The target is the large ribosomal subunit protein uL22c from Phaeodactylum tricornutum.

Target sequence: MSNTQSVTAVAKYIRMSPHKIRRVLDQIRGRSYQEALMILEFLPYDAGGPIWQVIHSAAANAKHNSGLDKKKLIIDKVFADEGPKLKRIRPRAQGRAYKILKPTCHITVVMKAID

Starting minibinder: PSPEEYLEEMLELSEEQRNVLYGKIEKRFLENKKAAKKKIDRYLKALEKREDDPIARQVMSDLKEIKKKVLQ

Folding the sequences together gives this model.
Amino acid sequence: MSNTQSVTAVAKYIRMSPHKIRRVLDQIRGRSYQEALMILEFLPYDAGGPIWQVIHSAAANAKHNSGLDKKKLIIDKVFADEGPKLKRIRPRAQGRAYKILKPTCHITVVMKAID
Amino acid sequence: PSPEEYLEEMLELSEEQRNVLYGKIEKRFLENKKAAKKKIDRYLKALEKREDDPIARQVMSDLKEIKKKVLQ
Repeated sequence: MSNTQSVTAVAKYIRMSPHKIRRVLDQIRGRSYQEALMILEFLPYDAGGPIWQVIHSAAANAKHNSGLDKKKLIIDKVFADEGPKLKRIRPRAQGRAYKILKPTCHITVVMKAID
Repeated sequence: PSPEEYLEEMLELSEEQRNVLYGKIEKRFLENKKAAKKKIDRYLKALEKREDDPIARQVMSDLKEIKKKVLQ
């Protein structure tokens, strides 16, 4: 009858710590796509933007590739992996510079269709 | 994305799903009342165009109550 499929989207090199991202992912894990979208829209988390883009991309891929209705999509798995740290050079008032390591992460979203 | 694009998503949620969302909104928006007012007002204005929909009227009433709680 219908094919239950999963759709995956990944955003790499997001310039935020995995910890900050995971706090927001915990808010949407297991919820429907539509519910997750509204949670991200109304909650003013800095991490909401990148996560919104990943789940939106996953839903668009599901429709484009498999014709799946967004109303039947559930956030099955969401997780963040540590990415490389980015070195930034900060000038100091006395002319000396120092390095700061800025975290990055990779966000993975897996959505599944339900009947 | 604009409130018009999200409005259909909001109206398609079940009452239980909306109640969960409202709880999260209340908790989080107490930390940033200005952003809360701005966003709620945008959705209230969009919902005014859908007053013929009983669900839209219910959501409008719910958001007005949240706005009152958050801004006081």

All structures and binding outcomes described here were computed, and none came from an assay.

## Design 1: V20I

The first edit examined was V20I, which diminished predicted binding. Val20, in the binder's second helix, had only grazed the target's Arg31 and Glu35. The isoleucine variant could not be placed reliably on the target, and such faint original contacts did not explain why.

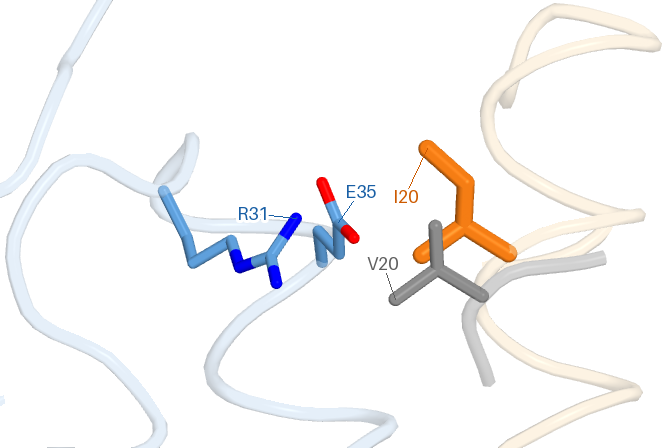
V20I near the target's Arg31 and Glu35, with the old side chain in gray, the new one in orange and target residues in blue. Here and below, any dashes link polar atoms that lie close in one sampled model; the description keeps to bonds found in a majority of the models.

## Design 2: I25F

Once I25F was introduced, the modelled interaction weakened. Ile25, also in the second helix, had rested against the target's Phe42, and no dependable binding arrangement emerged with phenylalanine. The site may have suited a compact, branched side chain better than a rigid ring.

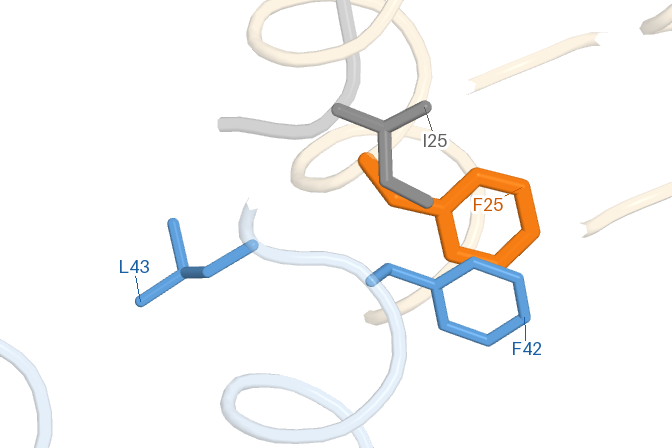
I25F beside the target's Phe42 and Leu43.

## Design 3: E9D

With E9D in place, predicted binding rose, and this design became the current lead. Like the glutamate before it, Asp9 in the binder's first helix hydrogen-bonded to the target's Gln34, packed against Leu37 and formed a salt bridge with Lys70. The unchanged contacts left the gain unexplained, though a shorter acid might make them with less loss of flexibility.

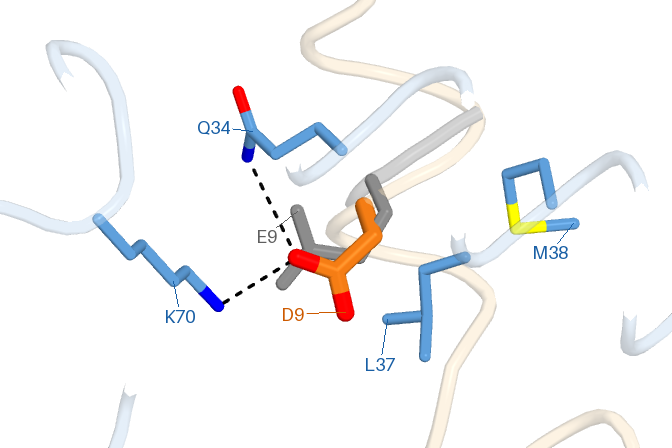
E9D with the target's Gln34, Leu37, Met38 and Lys70.

## Design 4: Y6D, E12Y, K39Y

As a result of Y6D, E12Y and K39Y, predicted affinity decreased sharply. In the binder's first helix, Tyr6 had packed against the target's Leu37 and Trp52, while Glu12 had hydrogen-bonded to Gln34 and paired with Lys71. Lys39, in its third helix, had bonded to the target's Glu41 backbone and leaned on Phe42. The variant's placement was uncertain, and no single edit could be blamed.

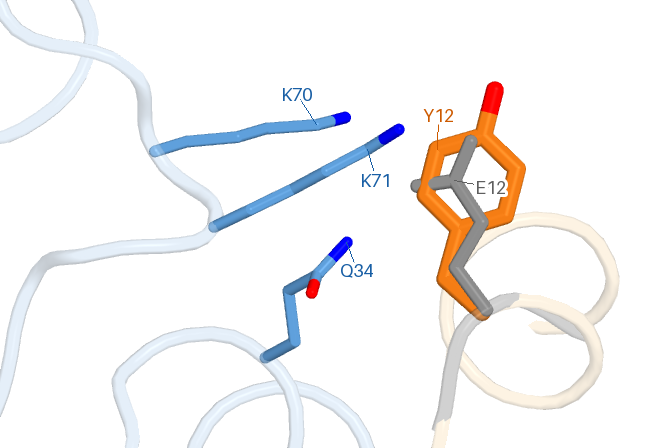
E12Y, laid onto the earlier design's pose, near the target's Gln34, Lys70 and Lys71.

## Design 5: D9Y

When D9Y was applied, computed binding went down steeply, leaving no trustworthy model of the complex. Tyrosine lacks the charge with which the binder's Asp9 had paired with the target's Lys70, and its ring may have crowded Gln34 and Leu37.

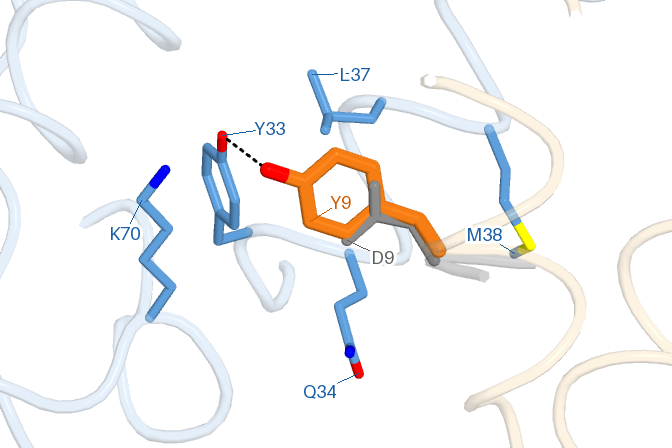
D9Y among the target's Gln34, Leu37, Met38 and Lys70.

## Design 6: Q17R

Engineered into the current lead, Q17R greatly loosened predicted binding. Gln17, in the binder's second helix, had hydrogen-bonded to the target's Ser32 and lain against Glu35. Arginine might have paired with that glutamate, but no convincing complex appeared, suggesting that the shorter, neutral amide fitted better.

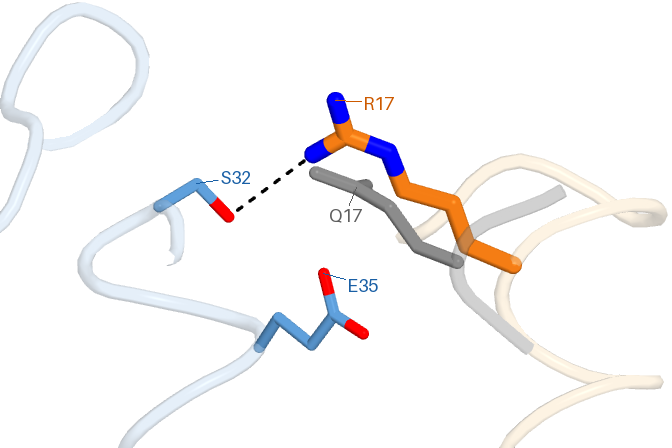
Q17R beside the target's Ser32 and Glu35.

## Design 7: L63F

Next came L63F, which markedly diminished predicted binding. Leu63, in the binder's fourth helix, had only brushed the target's Phe42, too little contact to account for the result. The variant's position on the target was unresolved, and the ring may have disturbed the binder's own packing.

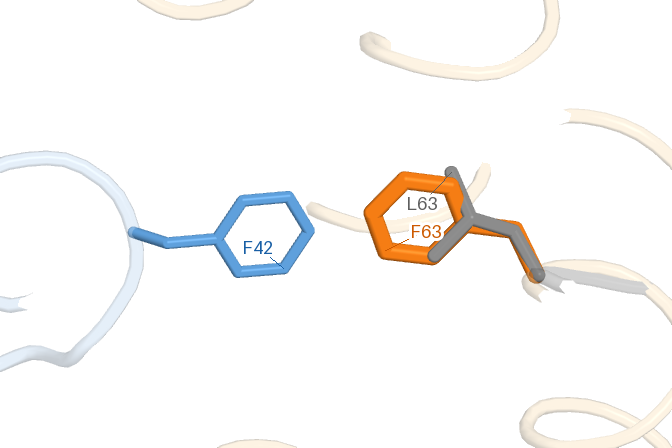
L63F, laid onto the earlier design's pose, near the target's Phe42.

## Design 8: K39I

Once K39I was introduced, the modelled interaction weakened greatly, with no reliable docking arrangement. The binder's Lys39 could lay its carbon chain on the target's Phe42 while donating a hydrogen bond to the Glu41 backbone. Isoleucine offers only a nonpolar surface, so the lysine's reach and charged tip probably mattered.

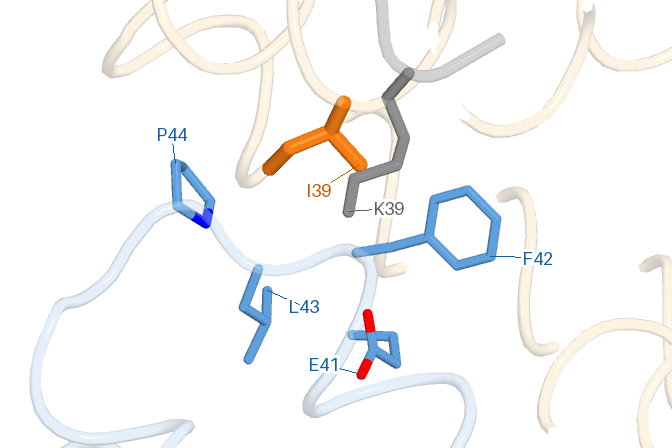
K39I near the target's Glu41, Phe42, Leu43 and Pro44.

## Design 9: M10F

With M10F in place, predicted binding fell a long way. Met10, in the binder's first helix, had nestled against the target's Met38 and Phe42. The variant could not be positioned with any certainty, perhaps because a flexible methionine adapts to that surface more readily than an equally hydrophobic ring.

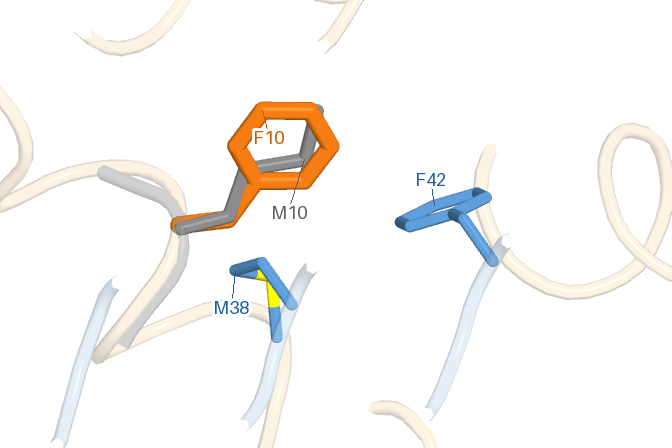
M10F against the target's Met38 and Phe42.

## Design 10: P1H, Y6I, D9W

As a result of P1H, Y6I and D9W, computed affinity decreased heavily, and the binding geometry was left in doubt. The binder's N-terminal Pro1 and nearby Tyr6 had both touched the target's Trp52, while Asp9 had engaged Gln34 and Lys70. Replacing that acid with a ring echoed D9Y, but the edits' effects could not be separated.

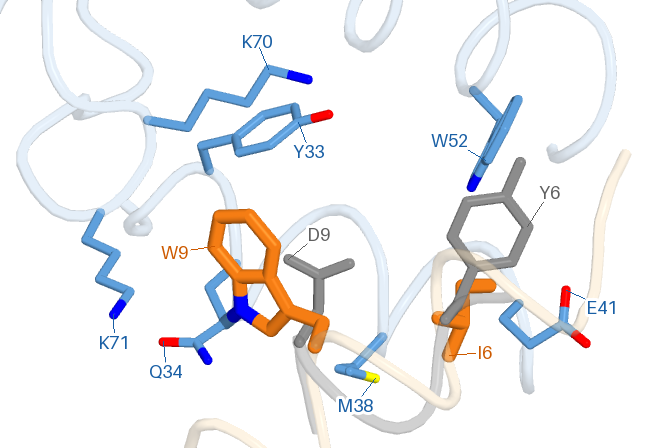
D9W and Y6I near the target's Gln34, Met38, Glu41, Trp52 and Lys70.

## Design 11: L13V

When L13V was applied, predicted binding went far down. From the loop between the binder's first two helices, Leu13 had covered the target's Gln34, Glu35 and Met38. No credible complex was found with valine, which was probably too short to span them.

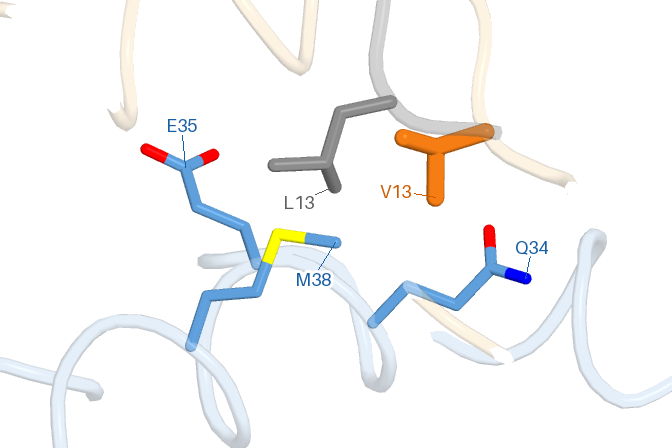
L13V facing the target's Gln34, Glu35 and Met38.

## Design 12: Q17K

Built into the current lead, Q17K severely loosened modelled binding. As with arginine, the binder's placement became unreliable. Both results suggested that a long, positive side chain was a poor substitute for the glutamine's hydrogen bond to the target's Ser32, even with Glu35 close by.

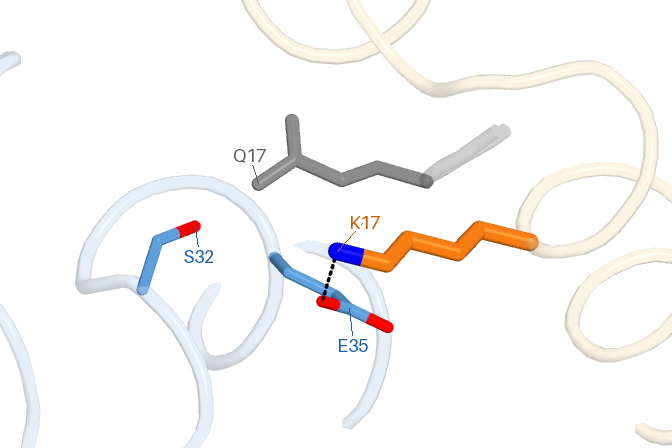
Q17K beside the target's Ser32 and Glu35.

## Design 13: D9F

Here D9F was examined, and predicted binding was greatly diminished. No dependable model resulted, and phenylalanine's side chain can neither hydrogen-bond to the target's Gln34 nor form a salt bridge with Lys70. Every aromatic tried at binder position 9 pointed to a preference for a small acid.

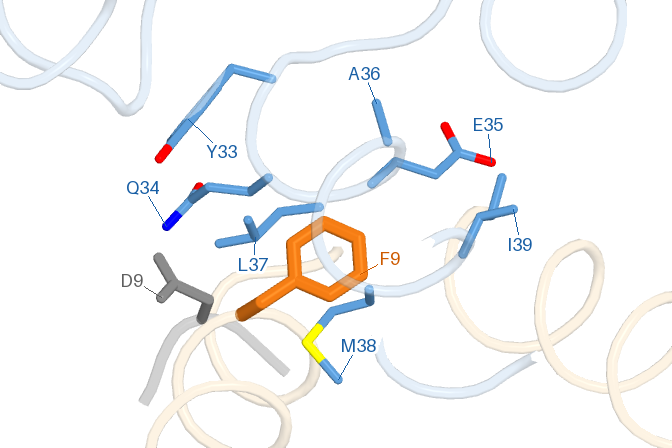
D9F, laid onto the earlier design's pose, near the target's Gln34, Leu37 and Met38.

## Design 14: K24Y

Once K24Y was introduced, the predicted interaction strengthened greatly, making this design, which retained E9D, the current lead. Lys24, in the binder's second helix, had hydrogen-bonded to the target's Gln27 and packed against Ile39 and Leu43, but sat near the like-charged Arg31. Tyrosine kept the bond and the packing, and also rested on Gln27. Relief of the repulsion and a broader surface probably both helped.

Elsewhere, the binder's Lys39 gained packing against the target's Glu41, while its Glu12 and Phe29 stopped packing against Lys71 and Phe42, respectively.

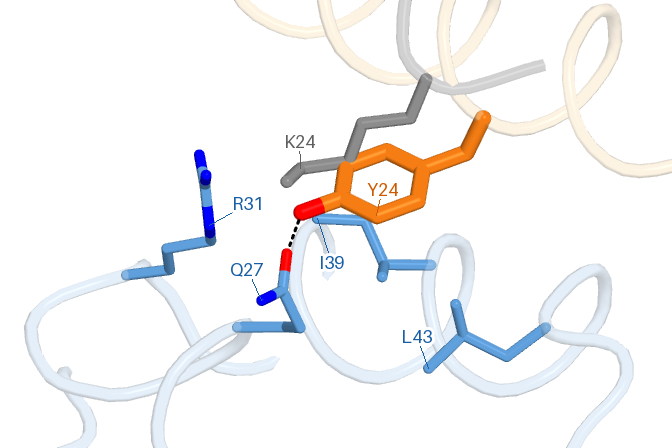
K24Y among the target's Gln27, Arg31, Ile39 and Leu43.

## Design 15: P1L, D9E, E31K

With P1L, D9E and E31K in place, predicted binding fell sharply. The binder's Leu1 still touched the target's Trp52, and Lys31, in its second helix, still touched Pro44. Glu9 kept the bonds to Gln34 and Lys70 and packed more widely. However, the binder's Leu21, Tyr24 and Tyr43 lost packing against the target's Ile39, Gln27 and Met38, respectively. Undoing E9D plausibly contributed, but these contacts did not single out a cause.

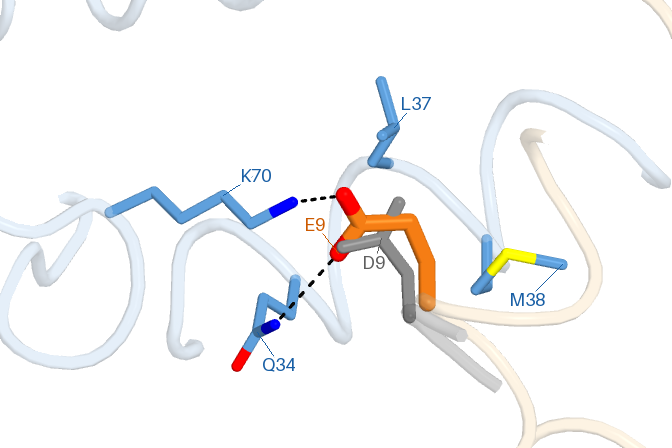
D9E with the target's Gln34, Leu37, Met38 and Lys70.

## Design 16: E12D

After E12D, computed affinity roughly held, and the current lead stayed. The binder's shorter Asp12 kept the hydrogen bond to the target's Gln34 and now packed against it, but gave up the Lys71 salt bridge. The binder's Leu21 and Tyr24 also lost packing against Ile39 and Gln27. These interactions appeared dispensable, or were offset by the closer fit to Gln34.

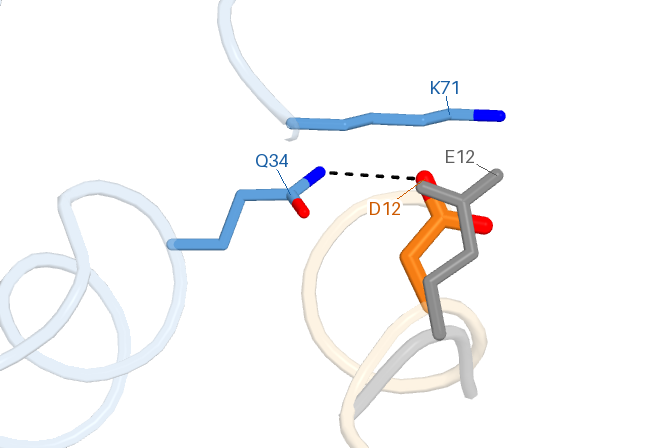
E12D near the target's Gln34 and Lys71.

## Design 17: P3M, E12D, E31D

When P3M, E12D and E31D were applied together, predicted binding went up, and all three passed into the current lead. Binder position 3, in the first helix, had no lasting target contact before or after. Asp12 again traded the target's Lys71 for packing on Gln34, and Asp31 touched Pro44 as glutamate had.

Along the binder's first helix, Glu5 gained a hydrogen bond to the target's His56, Glu8 gained a salt bridge with Lys70, and Tyr6 shifted from Leu37 to Glu41. Tyr24 lost its packing on Gln27. Since E12D alone had been neutral, the gain probably needed at least one of the other edits, perhaps through a small repositioning of that helix.

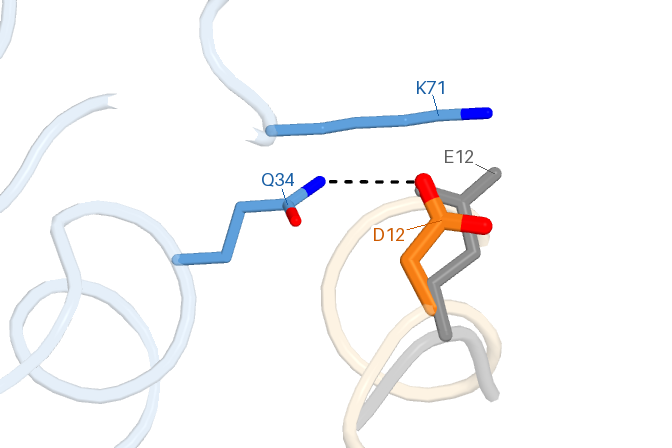
E12D with the target's Gln34 and Lys71.

## Design 18: Y6K, E15P, A46G

Engineered into the current lead, Y6K, E15P and A46G roughly preserved predicted binding and were not carried forward. The binder's Lys6 packed against the target's Glu41, as tyrosine had, and added a salt bridge. Positions 15 and 46, in its second and third helices, had no persistent target contact either way. The binder's Asp12 paired with Lys71, but Glu8 lost Lys70 and Tyr43 lost Met38. These changes may have cancelled, and proline and glycine, which tend to destabilize helices, could have masked a benefit.

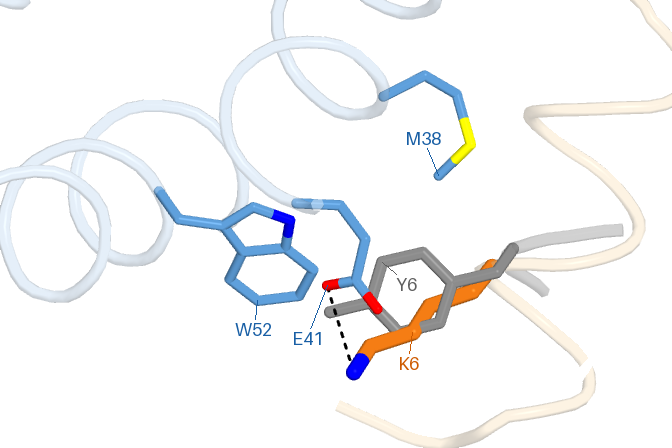
Y6K near the target's Met38, Glu41 and Trp52.

## The final design and the target's preferences

Design 17 was the best overall, carrying P3M, E9D, E12D, K24Y and E31D. It was predicted to bind far better than the starting minibinder, with a confidently modelled interface.

Final sequence: PSMEEYLEDMLDLSEEQRNVLYGYIEKRFLDNKKAAKKKIDRYLKALEKREDDPIARQVMSDLKEIKKKVLQ

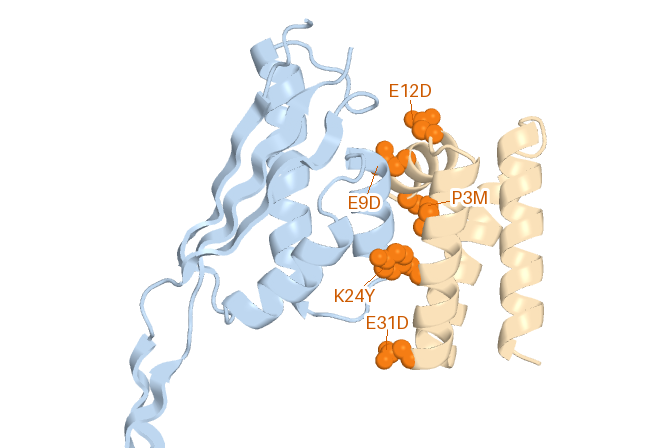
The whole final complex, with the target in pale blue, the binder in pale orange and side chains that differ from the start as orange spheres.

The predictions favored nonpolar cover for the target's Met38 and Phe42, supplied by the binder's Met10, Leu13, Leu21, Ile25, Ile40 and Tyr43. Shape seemed to count: phenylalanine at 10, 25 or the more peripheral 63, valine at 13 and isoleucine at 20 all lowered predicted binding.

Around that patch, they favored a short acid at binder position 9 for the target's Gln34 and Lys70, with either acid at 12. Glutamine suited position 17, facing the target's Ser32, and lysine suited 39, reaching the Glu41 backbone. The binder's Arg28 also bonded to the target's backbone, at Phe42 and Leu43, though it was never varied. The clearest predicted gain came from tyrosine at 24, which bonded to the target's Gln27 and covered Ile39 and Leu43 without bringing a positive charge near Arg31.

Beyond preserving the fit of the nonpolar core, the predictions favored avoiding aromatics at binder position 9, lysine or arginine at 17, lysine at 24 and a purely hydrophobic replacement for Lys39.